# A minibinder against cell division protein ZapE

The target is ZapE, a bacterial ATPase involved in cell division; the sequence used here may cover only part of the protein. Its binding site is built from strands, helices and loops, and mixes hydrophobic side chains with polar and charged ones.

Target sequence: MSPDPLPGLLRSFCLTTMATIYAETLQQAEQNQWSYRKFLQHLCESEAEDRRQRRVARLLKQSGLPEGKSLGNLDETLLPTKIRRQLPTLLEGGFVERGENLLAFGLPGRGKSHFVAALGRELVLRHGYTVLFTPAFKLVQQLLNAKRALKLEALLKKLDRYAVVCLDDIGYVQQDREEMEVLFTFLAERYERRSVMITSNLVFSKWDQIFKDPLTTMAAIDRLVHHATILEFDGESGRAQKAKARPAA

The binder is a 64-residue protein with three helices.

Starting sequence: MSEEEIRRNAEAIARYVERFEKAETREEYIRIFREAIREVDPDFLIPVLNLFFIVLTAKKRMRR

All structures and binding effects described here are computed predictions, not experimental findings. Each design makes one or two substitutions in the best design so far.

## The binder's tail and the patch around target Phe184

The first design changes binder arginine 64 to glutamate. What this is predicted to do to binding is leave it about as it is. Arg64, the binder's last residue, forms a salt bridge with target Glu100 but also lies against the like-charged target Arg98. Glu64 holds no lasting contact, so an attraction and a repulsion may be lost together. The substitution is not kept.

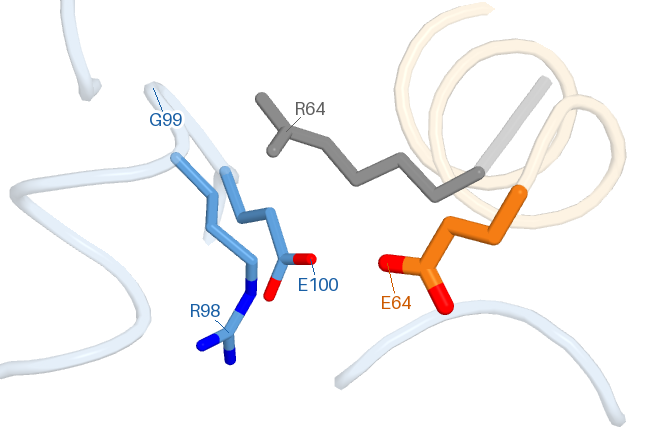
Arginine 64 to glutamate, with the old side chain gray, the new one orange, and target Arg98, Gly99 and Glu100 blue. In every panel, a dashed line is a polar contact in that particular model; the discussion ignores those that don't recur across predictions.

As a variant of the starting design, leucine 49 to phenylalanine with lysine 60 to proline is predicted to be an about equally effective binder. Both lie in helix 3. Phe49 retains the leucine's contacts with target Ile170, Met180, Leu183 and Phe184 and adds Leu187. Pro60 gives up the lysine's hydrogen bonds to the backbone of target Arg98 and Glu192. A gain may offset a loss, and neither substitution is carried forward.

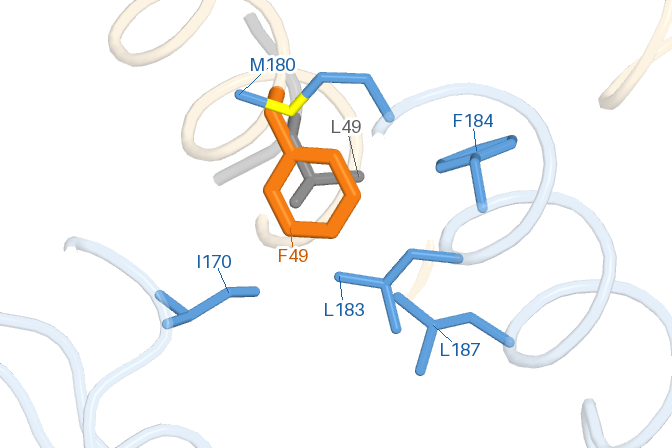
Leucine 49 to phenylalanine among target Ile170, Met180, Leu183, Phe184 and Leu187.

Upon changing phenylalanine 20 to methionine in helix 1, the complex is predicted to form about as readily. Either side chain rests on target Phe184, which suggests that this hydrophobic contact does not need a ring. The binder keeps Phe20.

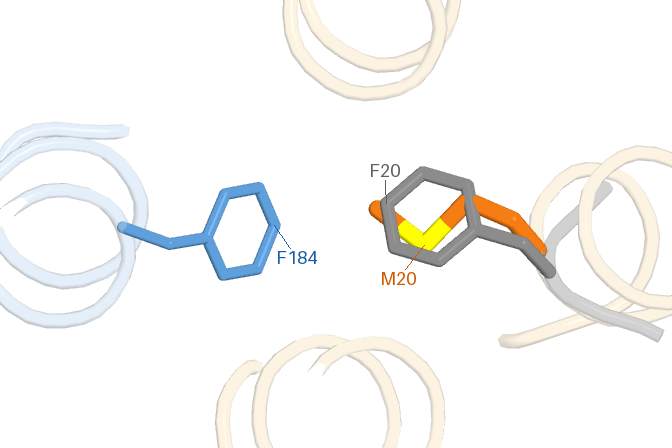
Phenylalanine 20 to methionine beside target Phe184.

## In and around binder helix 2

The next design pairs methionine 1 to tryptophan with valine 40 to glutamine, and the predicted effect is to weaken binding greatly. Met1 has no stable target contact, while Val40, in the loop after helix 2, hydrogen-bonds through its backbone to target Arg177. The variant cannot be placed reliably on the target, so contacts do not show which substitution is responsible. Both are dropped.

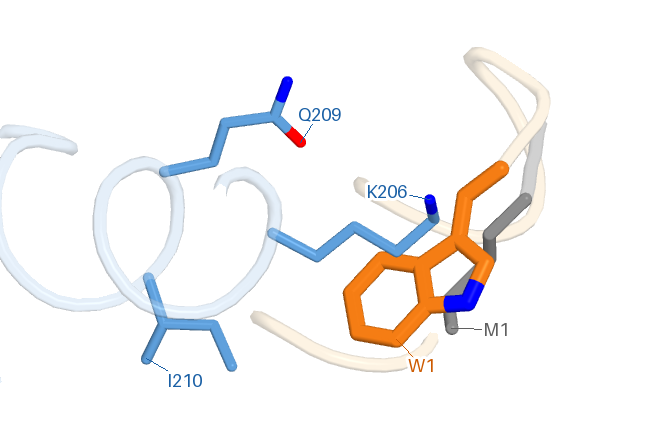
Methionine 1 to tryptophan, laid onto the earlier design's pose near target Lys206, Gln209 and Ile210.

With arginine 26 to phenylalanine, the design is predicted to be a far weaker binder. Arg26, early in helix 2, lies against target Ala188 and Glu189 and hydrogen-bonds to the Ala188 backbone. No trustworthy bound arrangement emerges for the variant. A rigid, bulky ring may fit poorly on this charged rim, though that is only an inference. Arg26 stays.

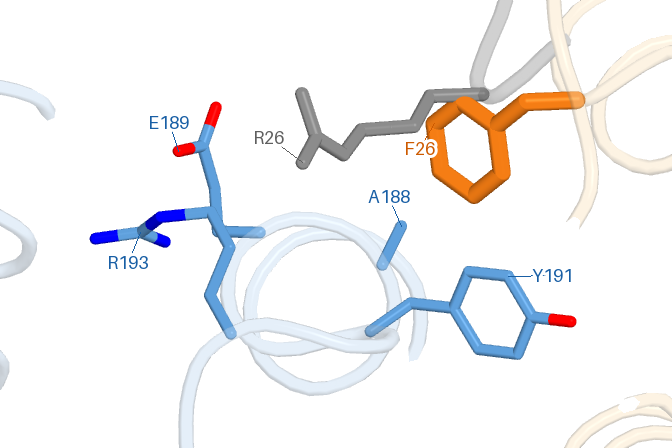
Arginine 26 to phenylalanine near target Ala188, Glu189, Tyr191 and Arg193.

Upon changing valine 48 to glutamate in the neighbouring helix 3, the complex is expected to form far less readily. Val48 makes no persistent target contact, and the variant's position on the target is uncertain, so contacts do not explain the result. The new charge may disturb the binder's own fold or sit too near hydrophobic target surface. The valine is retained.

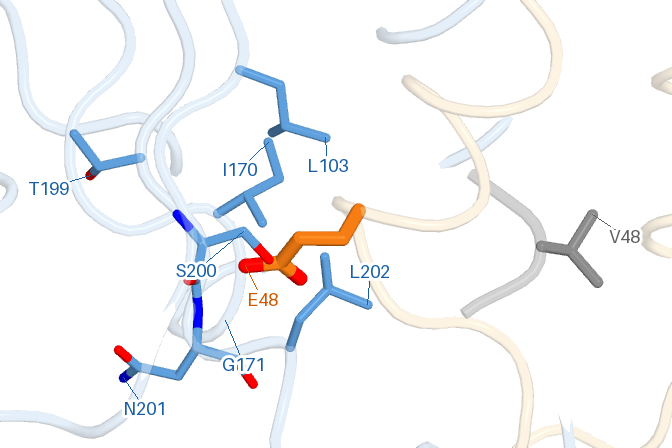
Valine 48 to glutamate, laid onto the earlier design's pose near target Leu103, Ile170, Ser200 and Leu202.

## Along the target helix from Arg177 to Glu189

What arginine 34 to asparagine and leucine 45 to tyrosine together do to predicted binding is strengthen it. In helix 2, Asn34 still touches target Glu181 but loses the arginine's salt bridge, which binder Arg38 takes over in this model. In helix 3, Tyr45 covers the same target residues as the leucine: Gln175, Asp176, Arg177 and Met180. A broad ring with a hydroxyl may suit this largely polar patch, but neither substitution is tested alone. Both are carried forward.

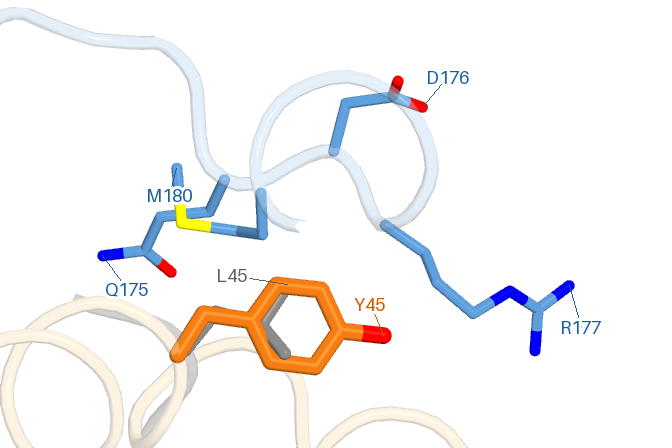
Leucine 45 to tyrosine against target Gln175, Asp176, Arg177 and Met180.

As a variant of this new best design so far, arginine 26 to proline is modelled as a comparable binder. Pro26 only grazes target Ala188, losing the hydrogen bond and the contact with target Glu189, but it also removes a positive charge near target Arg193. Proline is compact and often tolerated near the start of a helix, which may explain why it fares differently from phenylalanine. It is not adopted.

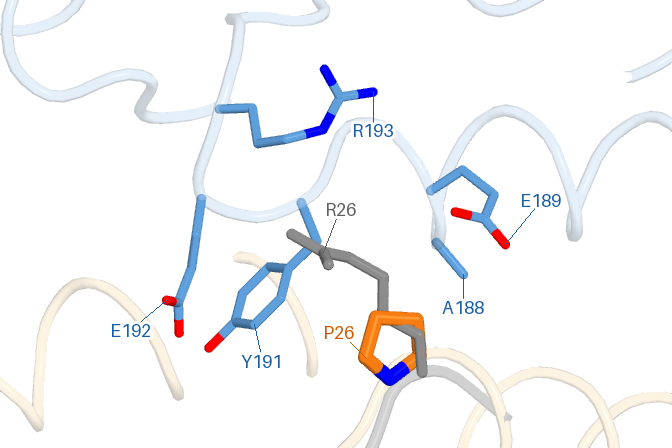
Arginine 26 to proline near target Ala188, Glu189 and Arg193.

Upon changing tyrosine 45 to glutamine and phenylalanine 53 to alanine, the complex is predicted to form much less readily. Of the tyrosine's partners, Gln45 keeps only target Met180. Phe53, midway along helix 3, fills a pocket of target Asn101, Leu103, Leu187, Val196 and Ile198 that alanine can scarcely reach. Lost packing at either position could account for the drop, and both substitutions are discarded.

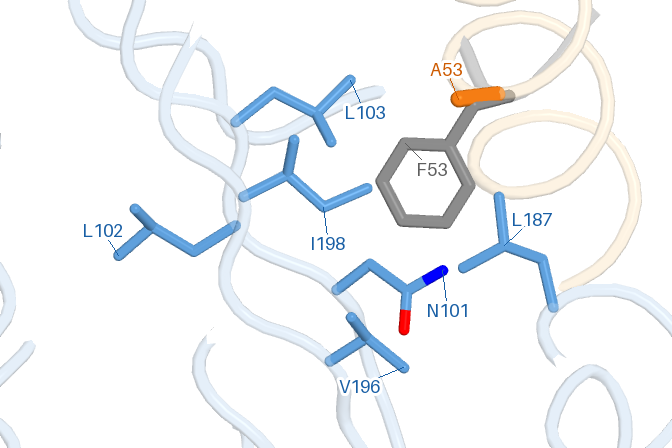
Phenylalanine 53 to alanine among target Asn101, Leu103, Leu187, Val196 and Ile198.

The computed effect of tyrosine 29 to methionine is to strengthen binding. This helix 2 position lies against target Tyr191 before and after. Elsewhere, binder Leu56 gains a contact with target Leu187, while contacts with target Trp207 and Phe105 are lost. The flexible methionine may let the helices settle more closely, though the contacts offer no clear explanation. Met29 is kept.

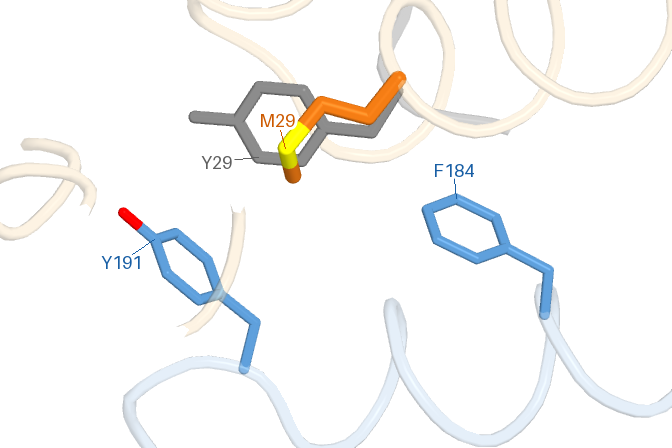
Tyrosine 29 to methionine beside target Phe184 and Tyr191.

## The contact faces of binder helices 2 and 3

As a variant of the best design so far, aspartate 43 to glutamate with lysine 60 to alanine is a stronger predicted binder. Either acid at position 43 only brushes target Gln175. By this stage Lys60 makes just a backbone hydrogen bond to target Tyr191, and Ala60 instead sits against that residue. Alanine and glutamate generally favor helices, so a steadier helix 3 is one possible reason. Their effects are not separated, and both go forward.

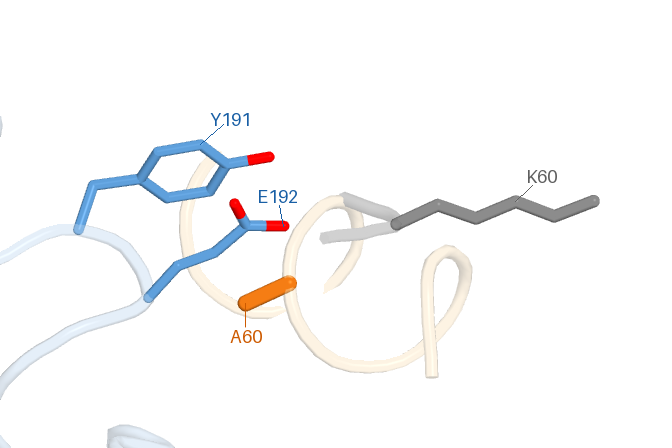
Lysine 60 to alanine near target Tyr191 and Glu192, with the old binder laid onto the new pose.

Upon changing asparagine 50 to leucine and threonine 57 to serine, both in helix 3, the complex is predicted to form more readily. Position 50 trades a hydrogen bond to target Ser200 for hydrophobic contact with target Ile170, Leu202 and Trp207. Ser57 loses the threonine's contact with target Ala228 but gains a hydrogen bond to target Asn101. Each new side chain seems matched to its surroundings, and either could contribute. The pair is kept.

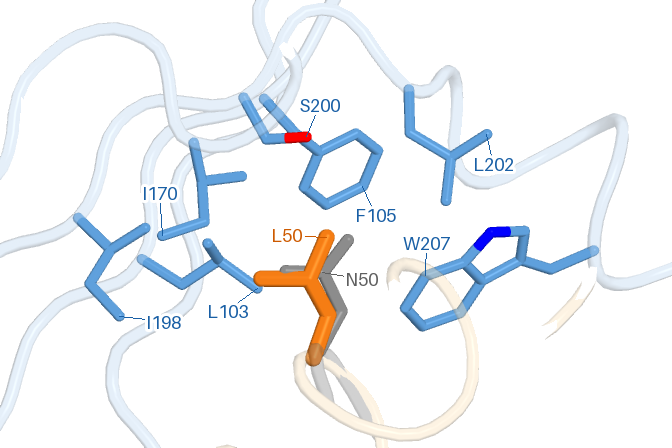
Asparagine 50 to leucine among target Ile170, Ser200, Leu202 and Trp207.

What phenylalanine 33 to arginine is expected to do to binding is weaken it sharply. Phe33, in helix 2, rests on target Met180 and Phe184. Arg33 still reaches Phe184 and hydrogen-bonds to the backbone of target Glu181, but it leaves Met180, and binder Ile30 parts from target Thr185. The new bond probably cannot repay the cost of putting a charge on a hydrophobic patch. Phe33 stays.

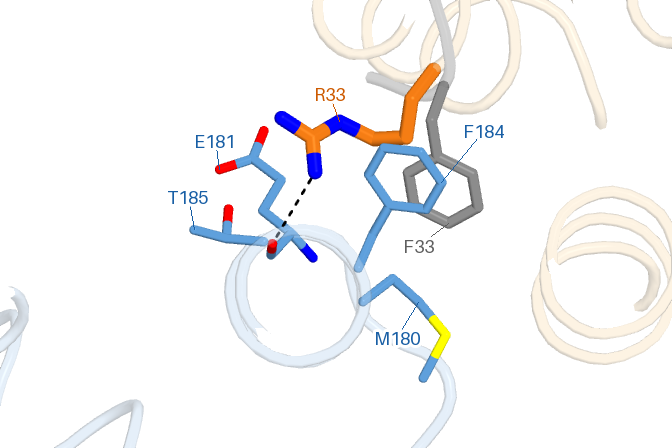
Phenylalanine 33 to arginine against target Met180, Glu181, Phe184 and Thr185.

## The charged rim

Tried on the present best design so far, arginine 26 to proline is predicted to give an about equally effective binder. Here Arg26 forms a salt bridge with target Glu189 while remaining close to target Arg193. Pro26 contacts only target Ala188, so the lost attraction and the relieved repulsion may roughly cancel. The arginine is retained.

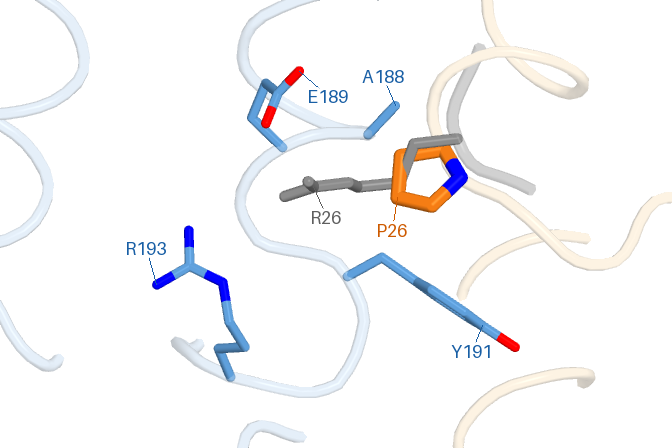
Arginine 26 to proline beside target Ala188, Glu189, Tyr191 and Arg193.

Upon changing arginine 63 to lysine and arginine 64 to isoleucine, the modelled complex forms about as readily. Lys63 lacks the arginine's salt bridge to target Glu192, and Ile64 loses hydrogen bonds to the backbone of target Arg98 and Glu192. Polar bonds at a chain end compete with water and may be worth little. Neither substitution is taken up.

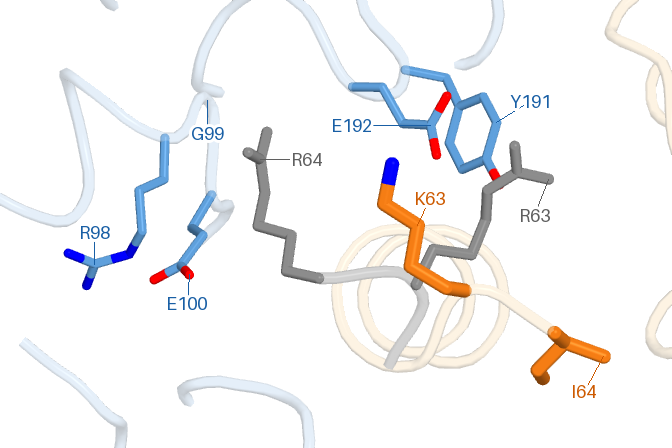
Arginine 63 to lysine and arginine 64 to isoleucine near target Arg98, Glu100 and Glu192.

Combining glutamate 21 to methionine with arginine 26 to proline leaves predicted binding much as it is. In helix 1, Met21 keeps the glutamate's contact with target Leu224 but not its salt bridge to target Arg223. Pro26 again touches only target Ala188. Neither lost salt bridge appears essential, and the best design so far is unchanged.

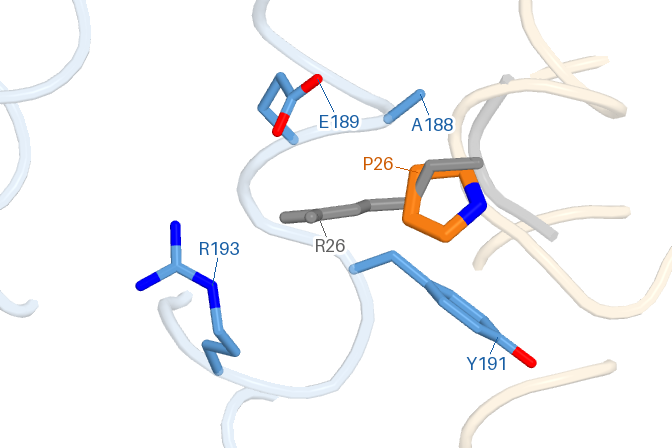
Arginine 26 to proline, drawn with target Ala188, Glu189, Tyr191 and Arg193.

## The target surface beneath binder helix 3

As a variant of the best design so far, isoleucine 13 to leucine with leucine 49 to aspartate is predicted to be a much weaker binder. Ile13, in helix 1, touches target Phe211, and Leu49 sits among target Ile170, Met180, Leu183 and Phe184. The variant has no dependable bound structure. Burying a carboxylate is the likelier cause, although the conservative change at position 13 cannot be excluded. Both are dropped.

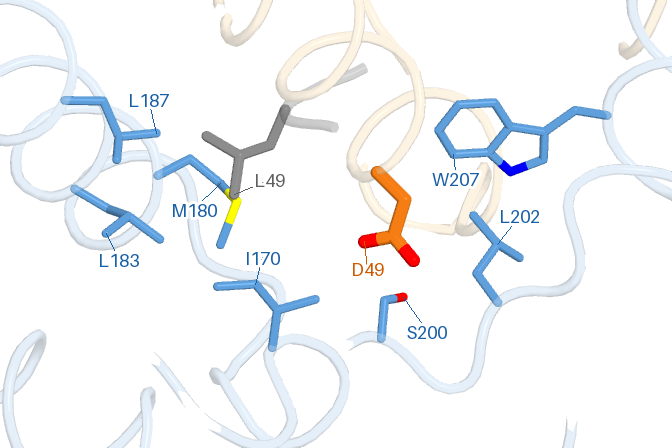
Leucine 49 to aspartate, laid onto the earlier design's pose near target Ile170, Met180, Leu183 and Leu187.

Upon changing arginine 7 to histidine and phenylalanine 53 to glutamine, the complex is predicted to form less readily. In helix 1, His7 hydrogen-bonds to target Asp213, which the arginine hardly reaches. Gln53 hydrogen-bonds to target Asn101 and still meets Leu187, but loses the ring's contacts with target Leu103, Val196 and Ile198. The added polar bonds probably do not make up for an underfilled pocket. Neither substitution is kept.

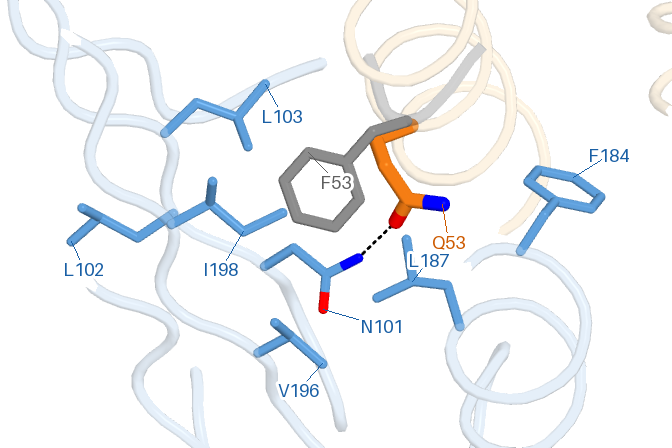
Phenylalanine 53 to glutamine among target Asn101, Leu103, Leu187, Val196 and Ile198.

## The interface as a whole

The best design overall differs from the start by carrying Met29, Asn34, Glu43, Tyr45, Leu50, Ser57 and Ala60. It is predicted to bind far better than the starting design, and its interface is modelled with confidence.

Final sequence: MSEEEIRRNAEAIARYVERFEKAETREEMIRIFNEAIREVDPEFYIPVLLLFFIVLSAKARMRR

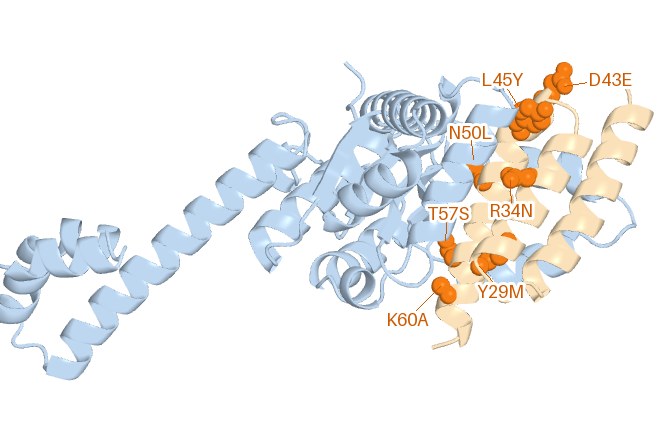
The final complex, with the target pale blue, the binder pale orange, and side chains that differ from the start as orange spheres.

The predictions favor a binder whose helix 3 presents large hydrophobic side chains to the centre of the site. That means leucine, or possibly phenylalanine, at position 49 against target Ile170 and Leu183, leucine at 50 against target Leu202 and Trp207, and phenylalanine at 53 over target Leu103, Val196 and Ile198. On helix 2, they favor phenylalanine at 33 on target Met180 and Phe184, and methionine over tyrosine at 29 beside target Tyr191. These two helix 2 preferences come from single substitutions, whereas those in helix 3 are inferred from pairs.

Where the target is more polar, the favored design has tyrosine at 45 along target Gln175 to Arg177, serine at 57 bonded to target Asn101, and alanine at 60, each also introduced in a pair. The salt bridges from binder positions 21, 26, 63 and 64 appear to add little to predicted binding.

The predictions argue against arginine at binder position 33, glutamate at 48, phenylalanine at 26 and the combination of Trp1 with Gln40. They probably also disfavor a charge at 49 and a small or polar side chain at 53. At the centre of this site, they favor keeping hydrophobic packing over exchanging it for a hydrogen bond.